# A helical minibinder against a bacterial Sel1 repeat protein

The target is a bacterial protein of the Sel1 repeat family, or possibly one domain of it.

Target sequence: MKPTLTPATFRSLSGAELAAAGLSLPLQALHADAQGDWDRAHELCQQGGTRDGDWVHAYLHRKEGDLGNAGYWYARAGRTMPDRGIPLDDEWTAIAAVLLGHGHEKAERYTKSTKDAKKGG

Starting minibinder, 69 residues: SEELRRLNEYIEFLRDRIRQLIRELRKAIENGASPEEIERLIRLLERALRYLRIALEERRRLEEEEQQQ

Structure prediction before any mutation:
Amino acid sequence: MKPTLTPATFRSLSGAELAAAGLSLPLQALHADAQGDWDRAHELCQQGGTRDGDWVHAYLHRKEGDLGNAGYWYARAGRTMPDRGIPLDDEWTAIAAVLLGHGHEKAERYTKSTKDAKKGG
Amino acid sequence: SEELRRLNEYIEFLRDRIRQLIRELRKAIENGASPEEIERLIRLLERALRYLRIALEERRRLEEEEQQQ
């Protein structure tokens, strides 16, 4: 099990804990959305212009019922809009899981690769 | 700049979206859609207009910054 965050524990972070965790802007956006602050989430997901931010942005527009705007951002993120029957909370959880895994998996792969190179030195 | 390019692309999408929403609203009225459906379309249109205004203001700011450099 990864040592830090699941979607559930991530959702439960306080504002101080979130700030201390050093999470990406798209994850901060997802957290803000979970706290009921759609406007803040919308602002955060656009900072940095990342594909992960575009994915959260798409979700936020799906949540508000603007499927045309959501479709634009799903396409920009390289993602597919979920079928209408998929609950919004299920998508939120899936996005959180993927983004939390992205940072952990990349960090582990980078650290392992860097460690192997430094072994030679 | 990449930031300006992304912003310009979104501005054009918003303009197209606004035209589409206006057409949908006109059609809904002509077809006797429920007050709830008409209100939903109006809210979507209001949001698109607000997002466009914000994006245009940001574009002006970025263009001024680039000219000042």

The target's site is mostly helical. It combines aromatic side chains (Trp38, His42, His61, Tyr72, Trp73), charged and polar groups (Asp54, Glu64, Asn69, Arg76) and the small Gly68, with loops supplying Gly49, Gly65 and Asp66. The binder meets it with two helices, the first carrying Arg6, Glu9, Tyr10, Phe13 and Arg17, the second Leu44, Arg47 and Tyr51.

All structures and outcomes here come from computation, not from experiment. Every substitution is in the binder, and each mutant is built from and compared with the current lead, the best design so far.

## Arginine 17 to threonine, arginine 47 to isoleucine

This pair is predicted to weaken binding. In the starting design, Arg17 forms a salt bridge with the target's Asp66 and rests on Gly68, while Arg47 pairs with the target's Glu64. Both replacements are short and uncharged, and the mutant finds no reliable placement. Losing two ion pairs at once may be the cause.

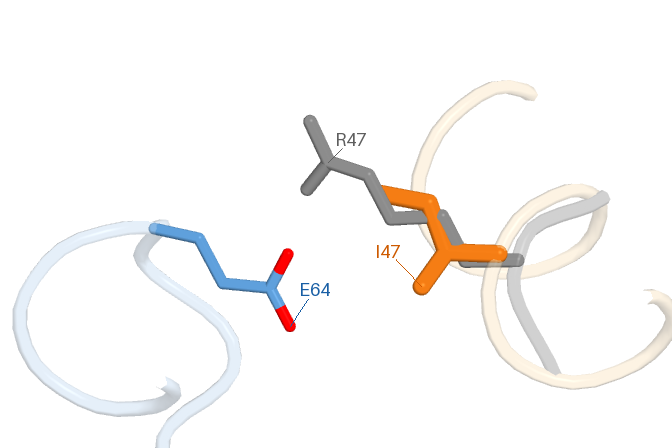
Arginine 47 to isoleucine near Glu64, overlaid on the lead's pose, with the old side chain gray, the new one orange and target residues blue. Here and below, any dashes link polar atoms that lie close in one sampled model; only those that persist from model to model count as bonds in the text.

## Phenylalanine 13 to methionine, arginine 47 to glutamine

Predicted affinity decreases, and the binder's position becomes uncertain. Phe13 lies against the target's Asn69 and Tyr72, where a flexible methionine cannot offer the same flat face. Glutamine gives up the charge that pairs with the target's Glu64. This mutant cannot separate the two effects.

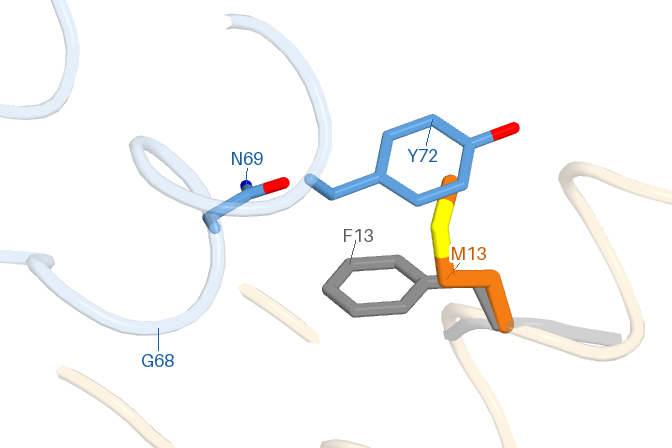
Phenylalanine 13 to methionine, overlaid on the lead's pose, with the target's Gly68, Asn69 and Tyr72.

## Phenylalanine 13 to glutamine, tyrosine 51 to arginine

The mutant ranks lower and has no dependable pose. Each helix loses an aromatic ring: Phe13 from the target's Asn69 and Tyr72, and Tyr51 from its His42 and His61. Flexible polar chains probably cover these surfaces less well.

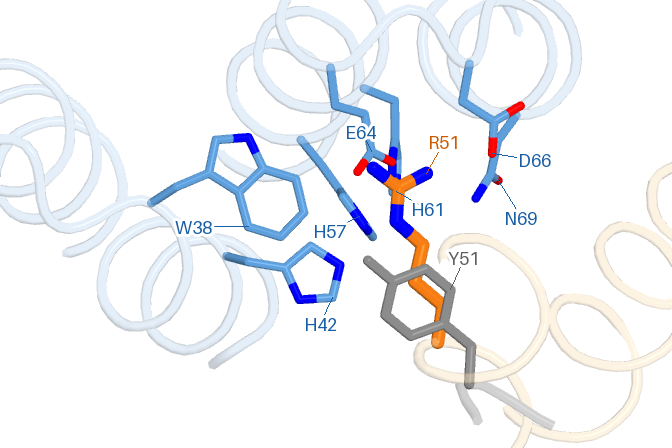
Tyrosine 51 to arginine, overlaid on the lead's pose, near the target's His42, His61 and Glu64.

## Arginine 6 to aspartate, glutamate 9 to isoleucine, leucine 44 to arginine

Together these substitutions are predicted to weaken binding, leaving no well-defined complex. Arg6 and Glu9 form salt bridges with the target's Asp54 and Arg76, respectively. Aspartate would put like charges together at the first, and isoleucine cannot form the second. Leu44, which lies against the target's Asp66, changes too, so the blame cannot be assigned.

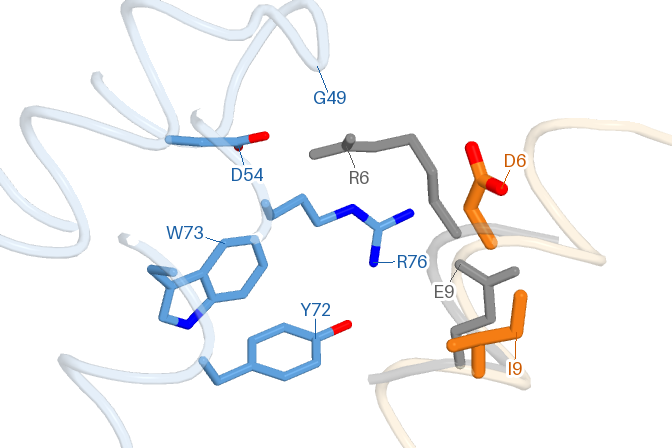
Arginine 6 to aspartate and glutamate 9 to isoleucine, overlaid on the lead's pose, near the target's Asp54 and Arg76.

## Arginine 47 to serine, leucine 62 to valine

Predicted affinity increases, and this mutant becomes the current lead. Position 47 trades its salt bridge with the target's Glu64 for a hydrogen bond to Asp66, so that ion pair is evidently dispensable. A small hydroxyl may sit more easily beside the acidic loop. Position 62 has no lasting target contact as either residue, though an indirect contribution remains possible.

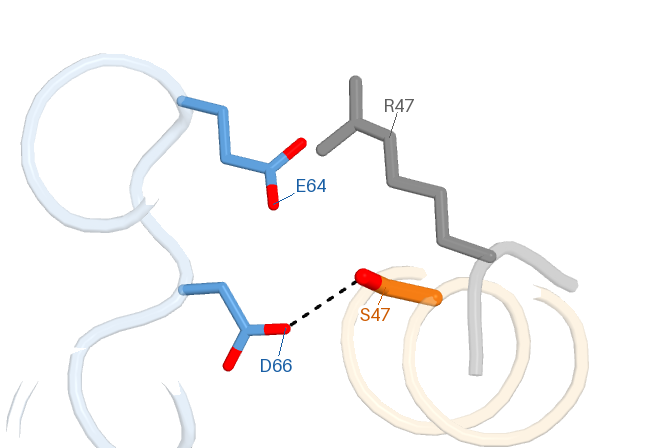
Arginine 47 to serine, with the target's Glu64 and Asp66.

## Arginine 17 to tyrosine, alanine 55 to serine

With these two substitutions the design ranks lower. The binder adopts a different pose, in which Tyr17 lies on the target's Leu67 and Gly68 and the salt bridge to Asp66 is gone. The new packing apparently does not make up for what is lost. Neither residue at position 55 touches the target consistently.

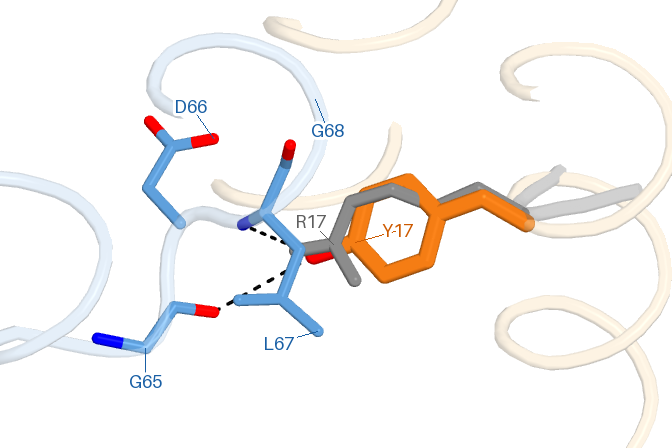
Arginine 17 to tyrosine near the target's Asp66, Leu67 and Gly68, with the old binder overlaid on the new pose.

## Arginine 17 to tyrosine

On its own, this substitution is predicted to weaken binding, so Ser55 is not needed to explain the previous result. The pose again shifts. Tyr17 packs against the target's Leu67 and Gly68 and hydrogen-bonds to the backbone of Gly65 and Leu67, but nothing at this position now engages Asp66.

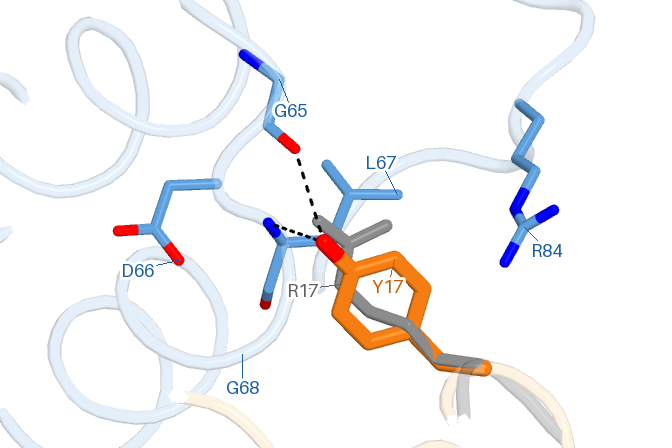
Arginine 17 to tyrosine near the target's Gly65, Asp66, Leu67 and Gly68, with the old binder overlaid on the new pose.

## Tyrosine 10 to histidine

Predicted affinity decreases sharply, and the mutant cannot be placed with confidence. In the current lead, Tyr10 hydrogen-bonds to the target's Asn69 and nestles against Tyr72 and Trp73. Histidine is aromatic too, but smaller and more polar, and it probably cannot both fill this space and reach the asparagine.

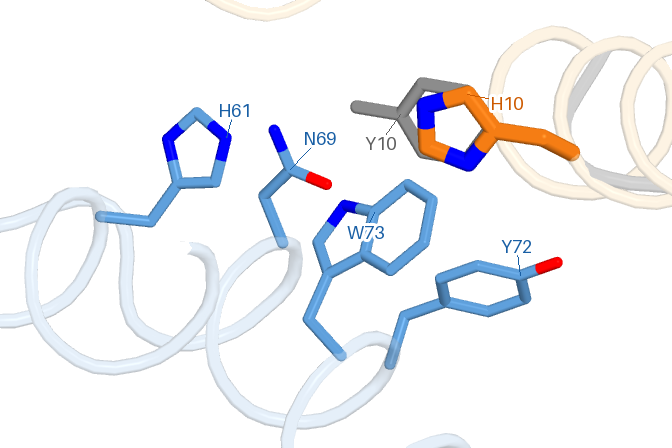
Tyrosine 10 to histidine, overlaid on the lead's pose, among the target's His61, Asn69, Tyr72 and Trp73.

## Arginine 5 to glutamine, alanine 55 to serine, glutamate 58 to lysine

This combination ranks higher and is carried forward as the current lead. The contacts explain little: positions 5 and 55 have no steady partner before or after, and Lys58 only grazes the target's Gln46. A change in surface charge or helix behavior could be responsible, but no one substitution can be credited.

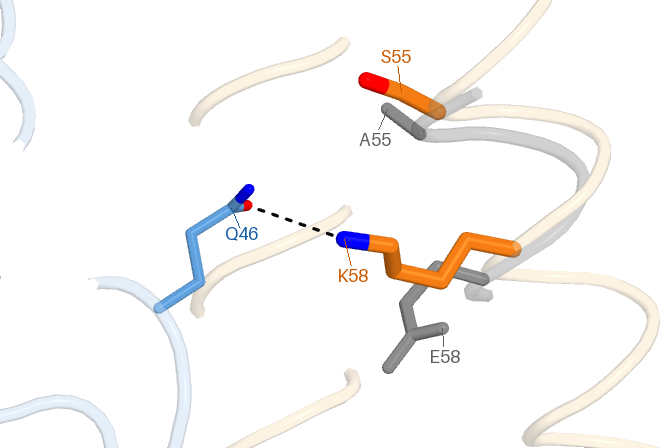
Glutamate 58 to lysine and alanine 55 to serine, with the target's Gln46.

## Phenylalanine 13 to methionine

The substitution is predicted to weaken binding greatly, and no reliable pose remains. Tested alone, it shows that hydrophobicity is not enough at position 13. The rigid, flat ring seems to be what suits the target's Asn69 and Tyr72, consistent with both earlier mutants that replace it.

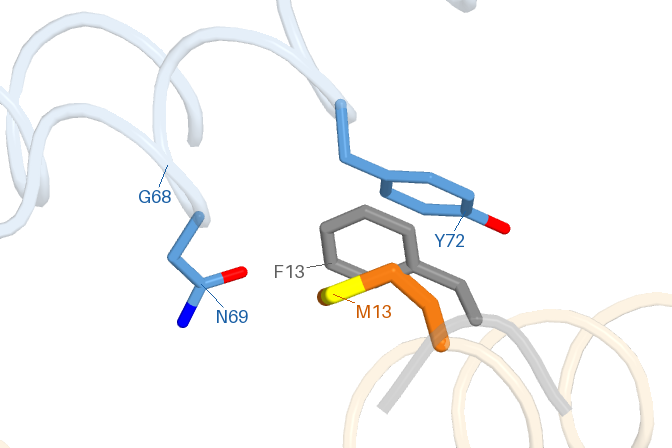
Phenylalanine 13 to methionine, with the target's Gly68, Asn69 and Tyr72.

## Arginine 17 to tyrosine, with Gln5, Ser55 and Lys58 present

In this background the substitution is predicted to strengthen binding, and the mutant becomes the current lead. Tyr17 keeps both of the arginine's partners on the target, hydrogen-bonding to Asp66 and covering Gly68, whose lack of a side chain lets a ring come close. The two earlier Tyr17 mutants shift pose and miss Asp66, which suggests that tyrosine pays only when it can make this bond. One of them already has Ser55, so the difference presumably involves Gln5 or Lys58.

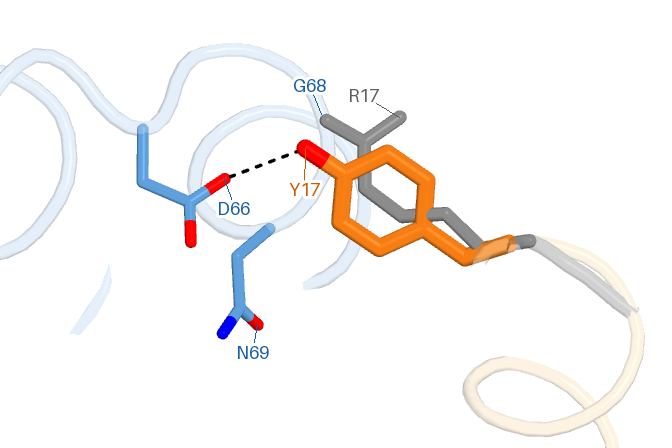
Arginine 17 to tyrosine, with the target's Asp66, Gly68 and Asn69.

## Leucine 44 to tryptophan

The mutant ranks far lower. Leu44 rests on the target's Asp66, and tryptophan keeps that contact while extending to Gly65. Touching more of the target is no advantage here, perhaps because the bulky indole crowds the loop where Tyr17 also binds.

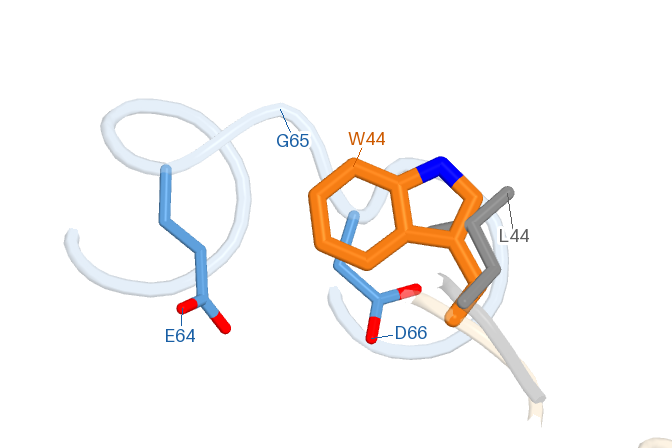
Leucine 44 to tryptophan, beside the target's Glu64, Gly65 and Asp66.

## Arginine 6 to tryptophan

A large decrease in predicted affinity follows. Arg6 pairs with the target's Asp54 and packs against Gly49 and Arg76, despite sharing the latter's charge. Tryptophan keeps none of this and merely brushes the target's Tyr72. The binder also loses the Glu9 salt bridge to Arg76 and a backbone hydrogen bond between Tyr10 and Tyr72, suggesting that Arg6 holds this whole stretch of helix in place.

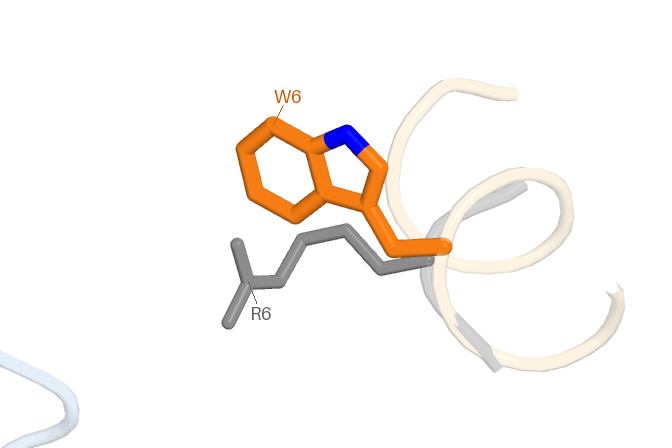
Arginine 6 to tryptophan, with the old binder overlaid on the new pose and no target residue close enough to draw.

## Glutamate 9 to glutamine

This substitution is predicted to weaken binding severely, and the pose becomes uncertain. Glutamine has nearly the shape of glutamate but cannot form its salt bridge with the target's Arg76, so the charge is probably what matters. It may also offset the repulsion between that arginine and the binder's Arg6.

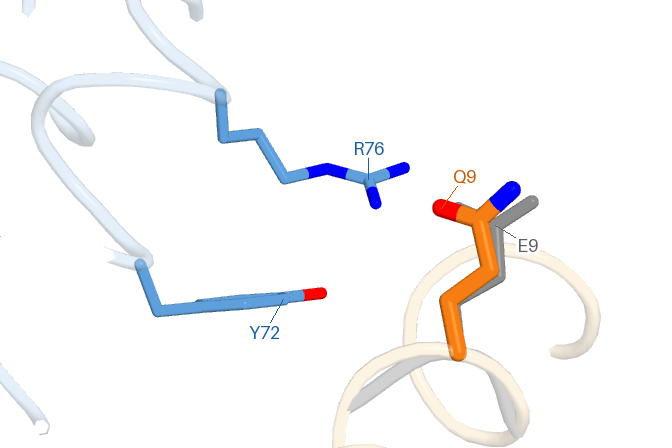
Glutamate 9 to glutamine, overlaid on the lead's pose, with the target's Tyr72 and Arg76.

## Tyrosine 17 to alanine, leucine 44 to valine

Predicted affinity decreases steeply, with no convincing placement of the binder. Alanine can neither hydrogen-bond to the target's Asp66 nor offer Gly68 a ring, and valine shortens the other side chain resting on Asp66. The pair probably loosens the hold on this loop from both helices.

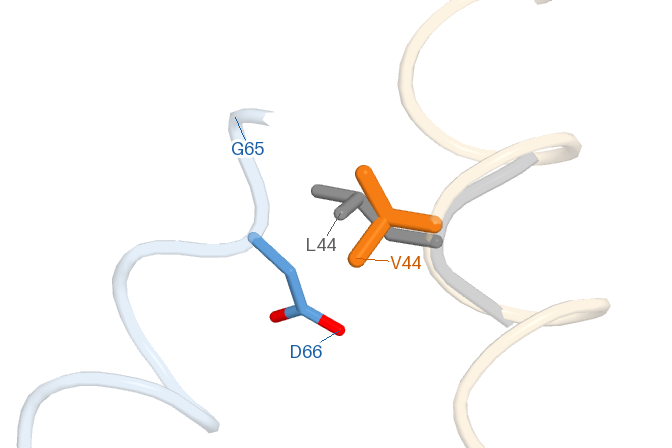
Leucine 44 to valine, overlaid on the lead's pose, with the target's Gly65 and Asp66.

## Arginine 6 to serine, phenylalanine 13 to valine

The double mutant ranks much lower and lacks a trustworthy pose. Serine has neither the reach nor the charge to pair with the target's Asp54, and valine removes the ring from Asn69 and Tyr72. Both positions are sensitive when changed alone, so either loss could suffice.

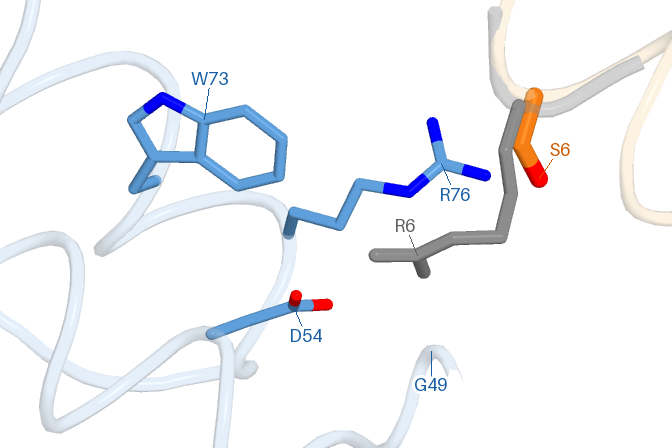
Arginine 6 to serine, overlaid on the lead's pose, with the target's Gly49, Asp54, Trp73 and Arg76.

## Leucine 44 to phenylalanine, serine 47 to methionine, tyrosine 51 to glutamine

These substitutions are predicted to weaken binding substantially. Phe44 spreads onto the target's Gly65, as tryptophan does. Met47 reaches the target's Trp38, whereas Ser47 in the current lead only skims Asp66. Gln51 makes glancing contact with the target's His42, giving up the tyrosine's packing on His61 and hydrogen bond to Glu64. That loss and crowding at position 44 are both plausible causes.

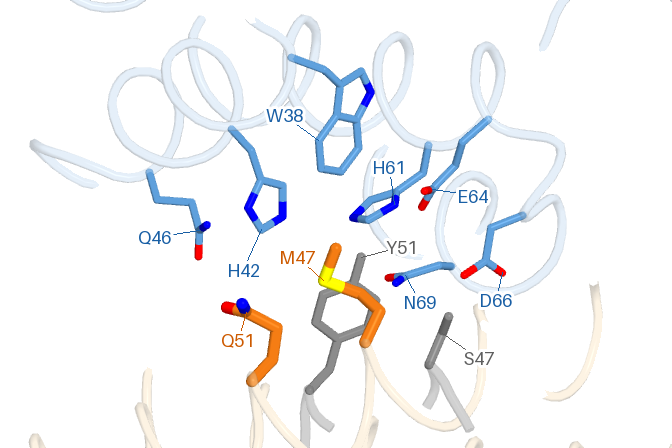
Tyrosine 51 to glutamine and serine 47 to methionine, near the target's Trp38, His42, His61, Glu64 and Asp66.

## Lysine 58 to serine

Predicted affinity decreases greatly, and the complex is no longer well defined. Lys58 has no persistent target contact in the current lead, so direct interactions do not account for this. Its charge or its greater helix propensity may matter, which would fit the earlier gain when it enters with Gln5 and Ser55.

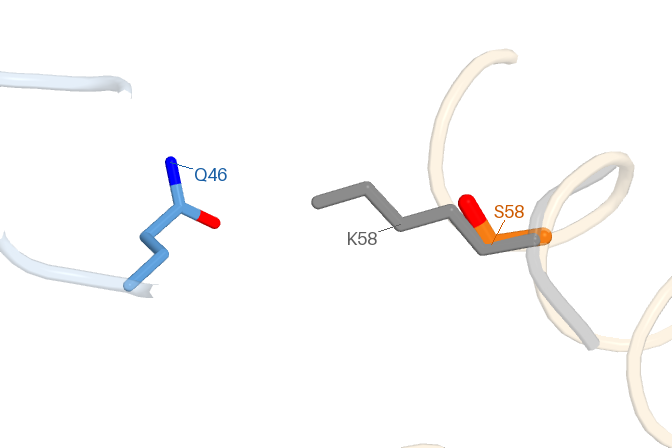
Lysine 58 to serine, overlaid on the lead's pose, with the target's Gln46.

## The resulting design and what the target wants

The best design carries Gln5, Tyr17, Ser47, Ser55, Lys58 and Val62. It ranks far higher than the starting design, and its interface is modelled with confidence.

Final sequence: SEELQRLNEYIEFLRDYIRQLIRELRKAIENGASPEEIERLIRLLESALRYLRISLEKRRRVEEEEQQQ

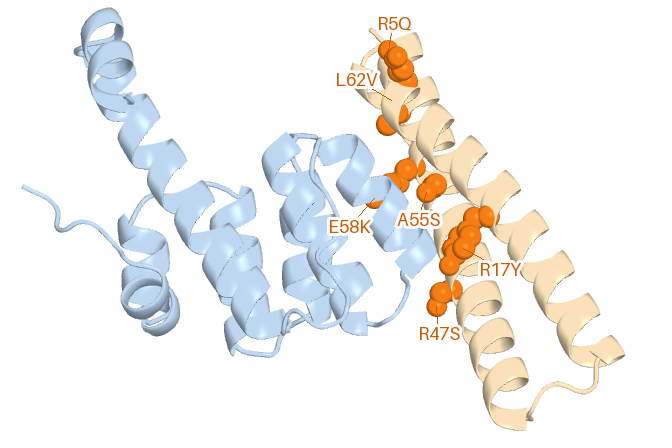
The whole final complex, with the target pale blue, the binder pale orange and the side chains that differ from the start as orange spheres.

The predictions favor a first helix that combines charge pairing with aromatic packing. Binder positions 6 and 9 want a long cation and a carboxylate, for the target's Asp54 and Arg76. Tyr10 and Phe13 supply rings for the target's Asn69, Tyr72 and Trp73, and even histidine at 10 or methionine at 13 is a poor substitute. Position 17 wants a side chain that covers the target's Gly68 and engages Asp66: arginine serves, and tyrosine does better only in the background where it makes that hydrogen bond.

On the second helix, the predictions favor a medium-sized leucine at 44 and a small serine at 47. Tyr51, against the target's His61 and Glu64, looks worth keeping, although neither it nor Ser47 is tested alone. Lys58 is favored despite having no steady partner. The changes to avoid are neutralizing positions 6 or 9, shrinking the interface rings, and putting a bulky aromatic at 44 beside the target's loop.